The target is an acyl-CoA transferase from Pseudomonadota, possibly a single domain of it.

Target sequence: MLTFRETILAALHARLSALPATALRGDVLPERVPAEGLLILRDGEPGEPEVTLSPLRYHYQHRAEIEAVVQGAARETAFDALTASIGTALAADRTLSGLCDWVEAEAPRPVDLPVEGAASLKAAVIPVVLHYSTADPLG

Starting binder sequence: RYEELLERLFRLLARRGLIRDPEIIEEMAERALERISESGPESARKVFRIHMKIIRRRLLREGADPEELEEVFEEILREA

Predicted structure:
Amino acid sequence: MLTFRETILAALHARLSALPATALRGDVLPERVPAEGLLILRDGEPGEPEVTLSPLRYHYQHRAEIEAVVQGAARETAFDALTASIGTALAADRTLSGLCDWVEAEAPRPVDLPVEGAASLKAAVIPVVLHYSTADPLG
Amino acid sequence: RYEELLERLFRLLARRGLIRDPEIIEEMAERALERISESGPESARKVFRIHMKIIRRRLLREGADPEELEEVFEEILREA
């Protein structure tokens, strides 16, 4: 039985896994970037909740991150397509099938990867804010 | 009552040119009303305030002026 927070993160990962790129969760950067592109979901932190009573709810603005990496001579075009596909996937269902009050991605933030061959890579972190409430911080 | 506050919020935001995508803001407002309807009366105001923060965050990300957003949201929250 999954906690509600894990259910949300698993649903987000599943959404990313439906895209053409390889979608990992919490893993280290692999030695070789897949030809189709790479997404790594970082669970992030729920942050401090706001609490409401009647009923008791803990409301989070949980910041997760998607690390997106592409490689090769066409990396600018591949990156643009990958980020557009993420945006389209999230816009198609901004509540993750009702699990969240709202899900919103932020603009990609470029990153430099400390790996050999990084000059042929294009990488960014895409923050995803998950707005949801739970009855229990550990449920 | 909260429906009226959200309608007033939309009018004030539109008047000041603070909305880039009105369909999204309307969808967020509908979500807010749904969550408020699920709340008991003593919690409805705080649930409303939580959703106002979500909407404000979206508008800031669309590039709306932070000072103008604060003025509008403060007016609406004062009435809540």

Every structure and outcome here is computed, with none measured.

## Design 1

The binder receives E42->D and I54->R. E42, in a loop, grazes target S54, while I54, on helix 3, packs against target W102 and H131. Predicted binding verdict: greatly worsened. No reliable pose emerges. A charge may sit badly against those rings, but either replacement could be responsible.

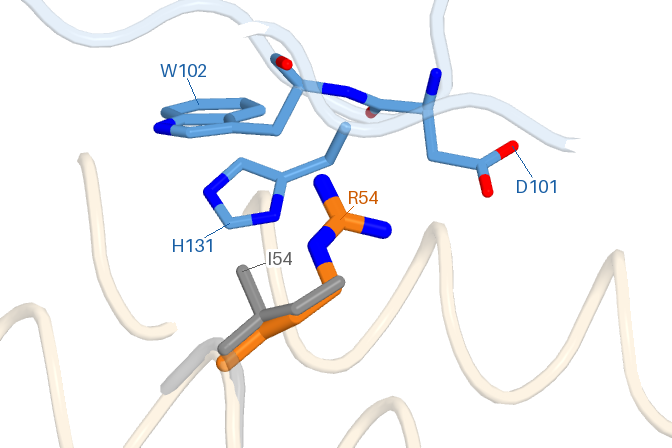
Binder I54->R near target D101, W102 and H131, overlaid on the earlier pose, with the old side chain gray, the new one orange and target residues blue. The close-ups each come from a single predicted structure, whose polar contacts are dashed; the text follows the consensus of the predictions, so the two can differ.

## Design 2

I24->F enlarges a binder residue on helix 2 that rests against target R94 and W102. Compared with the working design, still the starting sequence, it produces looser predicted binding. The binder cannot be placed confidently, so no contacts explain why.

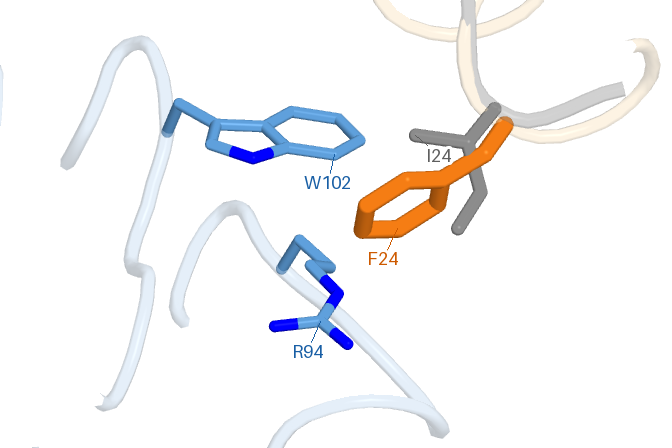
Binder I24->F beside target R94 and W102.

## Design 3

K46->Q removes a charge from binder helix 3, where the lysine hydrogen-bonds to the backbone of target V51 and packs on T52. This binder is expected to bind more avidly than the working design, and takes its place. Glutamine keeps both contacts, and binder S43 now leans on target S54. A neutral hydrogen-bond donor may suit this strand's backbone better.

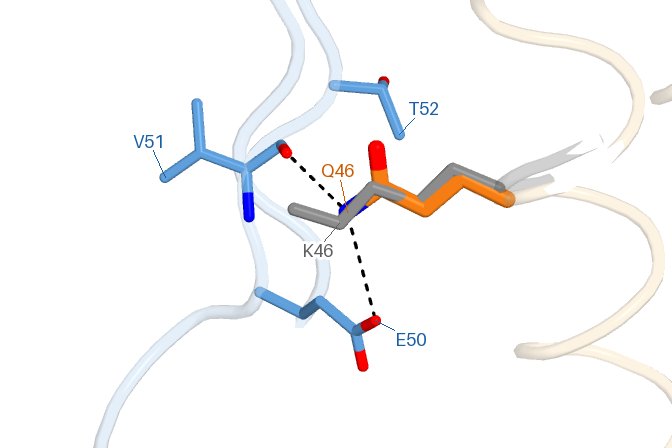
Binder K46->Q with target E50, V51 and T52.

## Design 4

R58->F replaces a binder arginine on helix 3 that lies against target E104 and forms a salt bridge with it. Predicted binding verdict: improved, and F58 is carried forward. The ring only brushes target W102 and E104, while binder R57 picks up the bridge to E104. Plausibly, the charge stays paired and the edge of W102 gains a nonpolar neighbor.

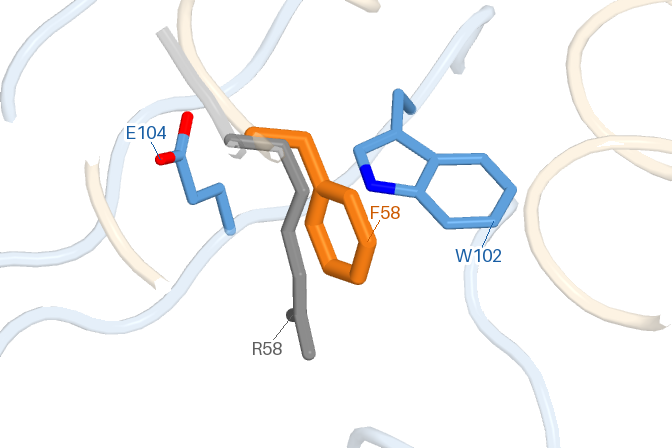
Binder R58->F near target W102 and E104.

## Design 5

I54->L moves the branch point of the binder side chain lying on target W102 and H131. Against the working design, it yields looser modelled binding. Leucine touches the same two rings, so the contacts leave this unexplained, though isoleucine's shape may fit more snugly.

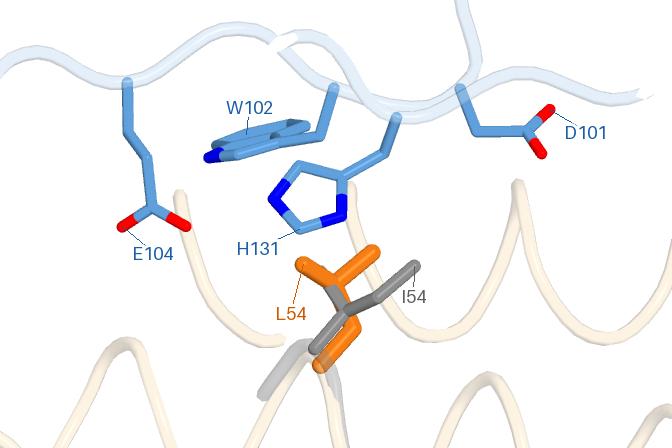
Binder I54->L among target D101, W102, E104 and H131.

## Design 6

E42->M replaces a binder glutamate that, in the working design, hydrogen-bonds to target S54. This binder should bind far less avidly, by prediction. Methionine hardly reaches S54. Binder S43 also loses its packing on that serine, Q46 its hydrogen bond to target E50, and I24 its contact with target R94. The polar link may help seat the whole binder.

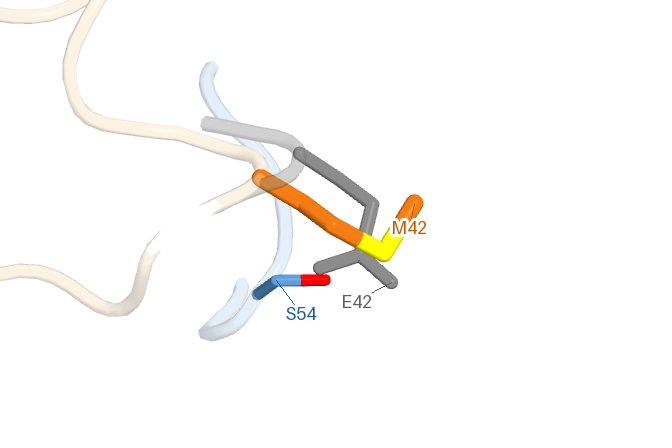
Binder E42->M beside target S54.

## Design 7

S43->Q and K53->P both alter binder helix 3. S43 hydrogen-bonds to the backbone of target L53 and S54, and K53 forms a salt bridge with target E50. Predicted binding verdict: much worsened. There is no trustworthy pose. Glutamine may crowd the target loop, and proline removes a charge and tends to break helices, but their effects cannot be separated.

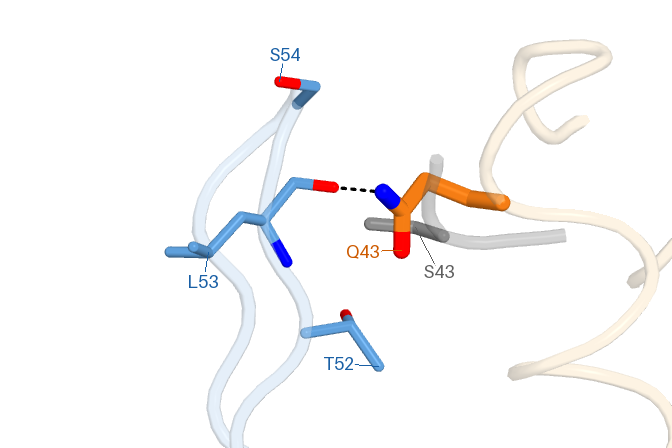
Binder S43->Q near target T52, L53 and S54.

## Design 8

The binder receives R1->S and I24->F. R1 makes no lasting contact, while I24 rests on target R94 and W102. The pair produces tighter predicted binding, and both join the working design.

F24 packs against target R94, T95 and W102, and binder D21 gains a salt bridge to R94. Binder V47 gains contact with target T52. In exchange, binder E27 and M28 leave W102, and binder R35 gives up its bridge to target D101, ending near the like charge of target R57.

Since I24->F fares worse in design 2, its value probably depends on context. S1, Q46 and F58 are all new since then, and neither of this design's replacements can take sole credit.

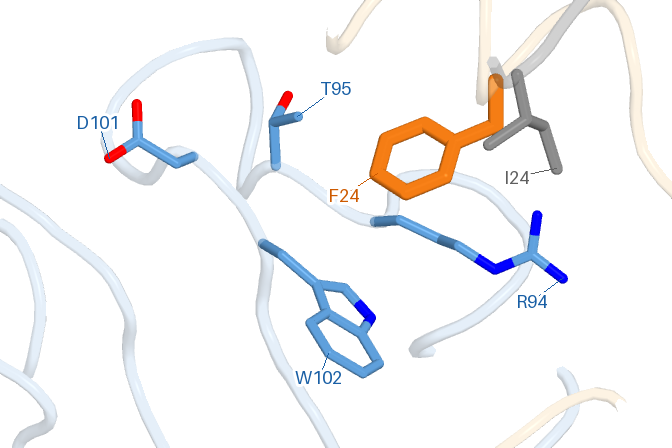
Binder I24->F with target R94, T95, D101 and W102, the old binder overlaid on the new pose.

## Design 9

K53->E reverses the binder charge paired with target E50. This binder is expected to bind less avidly than the working design. E53 only skims target Q61. Binder R49 takes over the bridge to E50 and binder R35 returns to target D101, but these apparently fail to offset placing one acid near another.

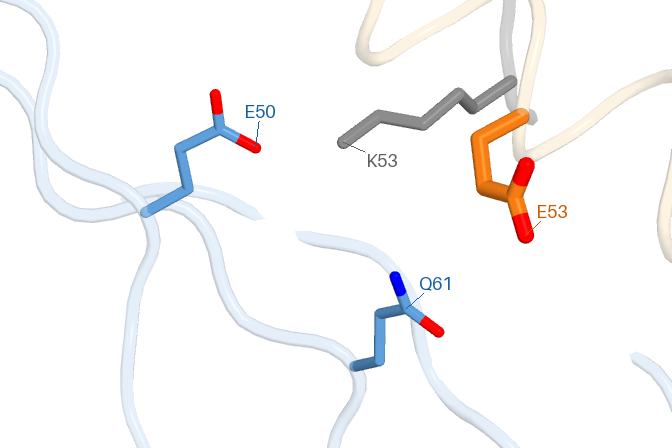
Binder K53->E with target E50 and Q61.

## Design 10

S43->N accompanies I54->L. Binder S43 hydrogen-bonds to the backbone of target L53, and binder I54 packs on target D101, W102 and H131. Predicted binding verdict: sharply worsened. Those contacts all survive, and N43 adds packing on L53, so they do not account for the drop. Leucine is already unfavorable alone, and asparagine may add to the cost.

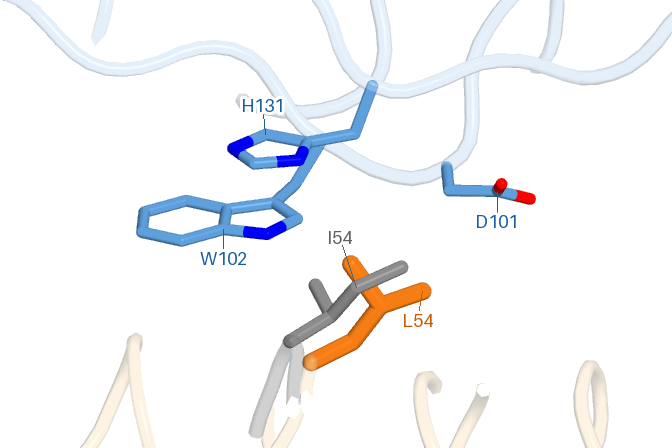
Binder I54->L against target D101, W102 and H131.

## Design 11

S43->N now comes with H51->Y. Binder S43 bonds to the target L53 backbone, and binder H51, on helix 3, just reaches target D101. Relative to the working design, the pair gives far looser computed binding. No dependable pose results. Suspicion falls on N43, shared with design 10, though it is not isolated here.

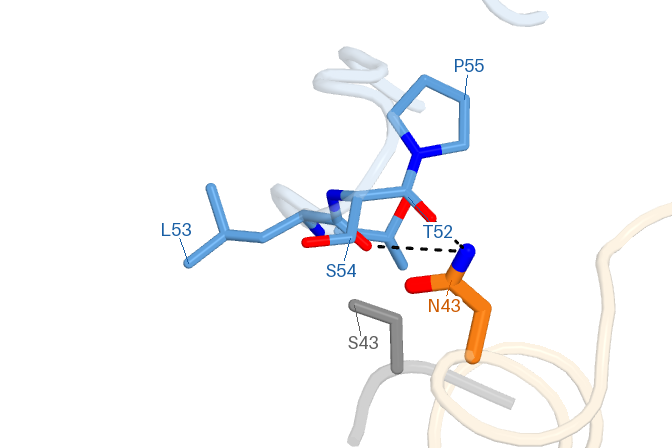
Binder S43->N beside target T52, L53, S54 and P55.

## Design 12

L12->E and S43->N change a binder helix 1 residue with no steady target contact and the serine bonded to target L53. This binder is predicted to bind much less avidly than the working design. Its placement is uncertain. Glutamate might disturb the binder's own packing, but N43 again clouds the reading.

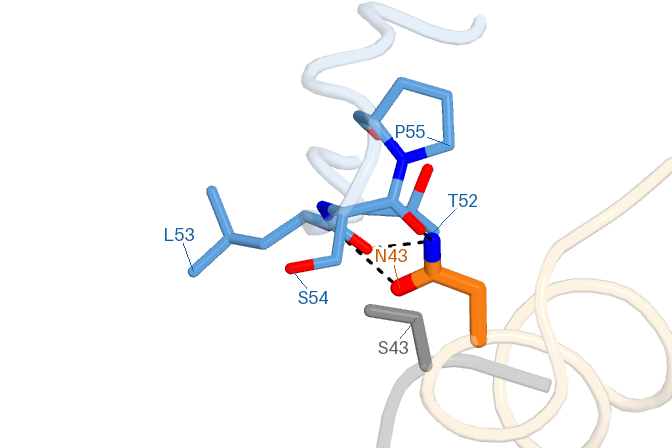
Binder S43->N near the target stretch from T52 to P55.

## Design 13

E27->Q and H51->Y replace binder residues that lightly touch target T95 and D101, respectively. Predicted binding verdict: steady, and the working design stays. Q27 remains peripheral. Y51 packs on D101 and hydrogen-bonds to it, but binder I54 loses contact with target D101 and W102, so gain and loss may cancel. Tyrosine's tolerance here further implicates N43 in design 11.

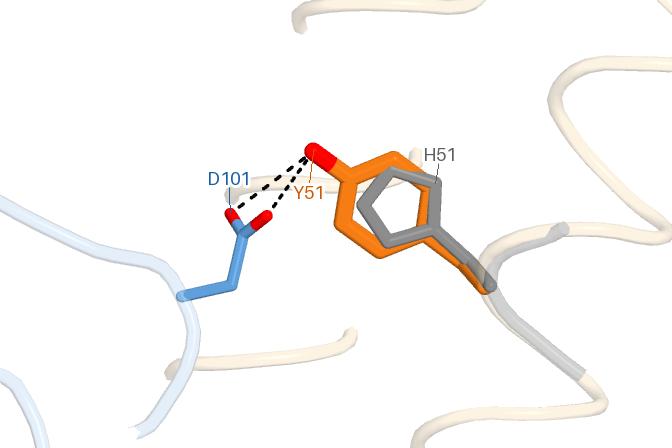
Binder H51->Y beside target D101.

## Design 14

I54->F and R61->F put two rings on binder helix 3. I54 packs on target D101, W102 and H131, while R61 lies along target W102, E104 and E106 and forms a salt bridge with E104. Together they produce far looser predicted binding than the working design. F54 loses W102, and F61 keeps only W102, abandoning both glutamates. Poorer packing and lost charge pairing could each contribute.

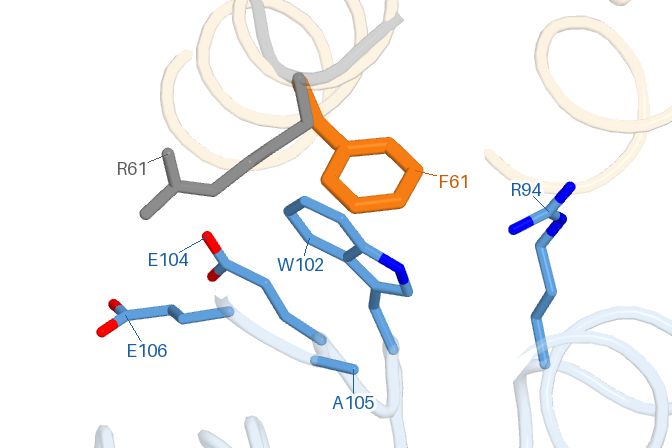
Binder R61->F near target R94, W102, E104, A105 and E106.

## Design 15

S43->N alone replaces the binder serine that hydrogen-bonds to the target L53 backbone. This binder is expected to bind far less avidly than the working design. No confident placement is found. This replacement could therefore suffice to explain designs 10 to 12. With the glutamine in design 7, it suggests that the target loop favors a very small side chain.

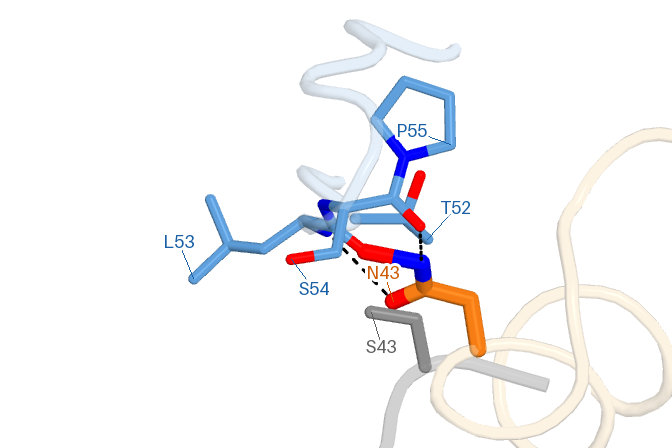
Binder S43->N with target T52, L53, S54 and P55.

## Design 16

F58->T removes a binder ring that now packs against target R94 and W102. Predicted binding verdict: greatly worsened. Threonine hydrogen-bonds to target E104 instead, while binder D21 loses its bridge to R94 and binder F24 leaves target T95. Binder E27, M28 and R35 regain their earlier contacts. The ring likely supports the arrangement around R94, which a small polar group cannot do.

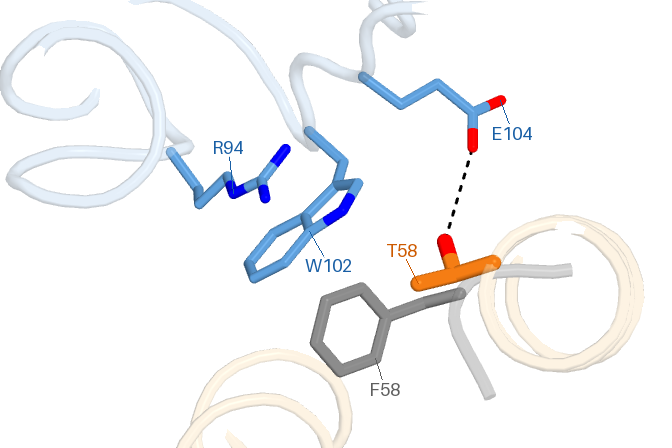
Binder F58->T among target R94, W102 and E104.

## Design 17

F24->D and F58->L replace two binder rings that both pack on target R94 and W102, with F24 also reaching T95. Compared with the working design, they give much looser modelled binding. D24 retains only W102, L58 merely grazes target W102 and E104, and binder D21 again loses R94. Broad aromatic surfaces seem to matter, although the two losses cannot be weighed separately.

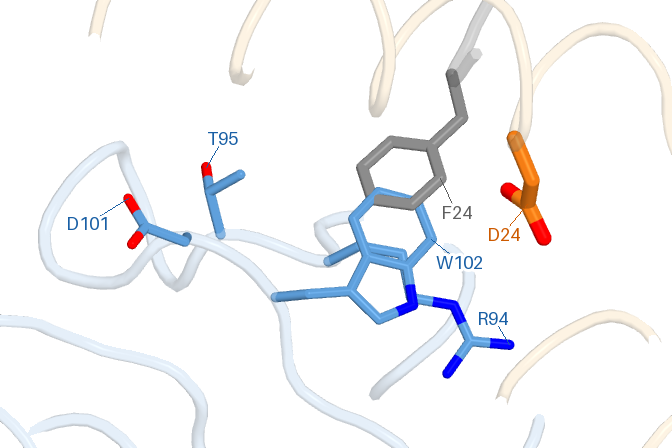
Binder F24->D with target R94, T95, D101 and W102.

## What the target wants

The best overall is design 8, carrying R1->S, I24->F, K46->Q and R58->F. Its interface is confidently modelled, and its predicted binding is far better than the starting binder's.

Final binder sequence: SYEELLERLFRLLARRGLIRDPEFIEEMAERALERISESGPESARQVFRIHMKIIRRFLLREGADPEELEEVFEEILREA

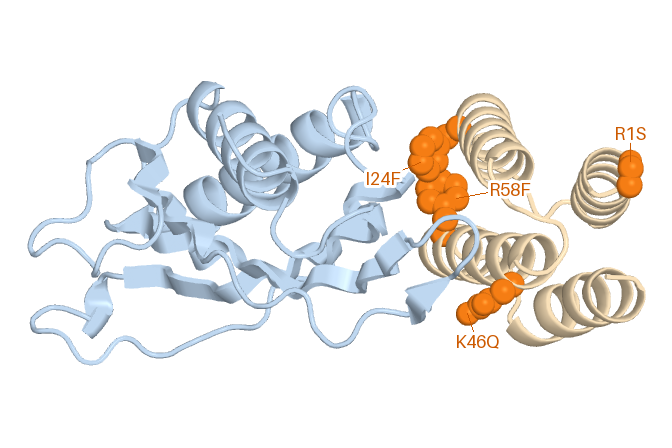
The final complex, with the target pale blue, the binder pale orange and side chains that differ from the start shown as orange spheres.

Around target W102 and R94, the predictions favor nonpolar cover. That means phenylalanine at binder 58, phenylalanine at 24 in the context of the other retained replacements, and isoleucine at 54, which also reaches target H131. Binder D21 adds a salt bridge to R94.

Along target residues 50 to 54, they favor polar partners: a small serine at binder 43 and a neutral glutamine at 46, both bonding to backbone, and glutamate over methionine at 42. Target acids are met by positive binder residues, with K53 facing E50, R31 facing D101, and R57 and R61 facing the E104 and E106 patch. Of these four, only K53 is tested alone.

The predictions argue against larger side chains at binder 43, an acid at 53, threonine at 58 and even leucine at 54. Arginine or phenylalanine at 54, proline at 53 and phenylalanine at 61 are also suspect, though each appears only alongside another replacement.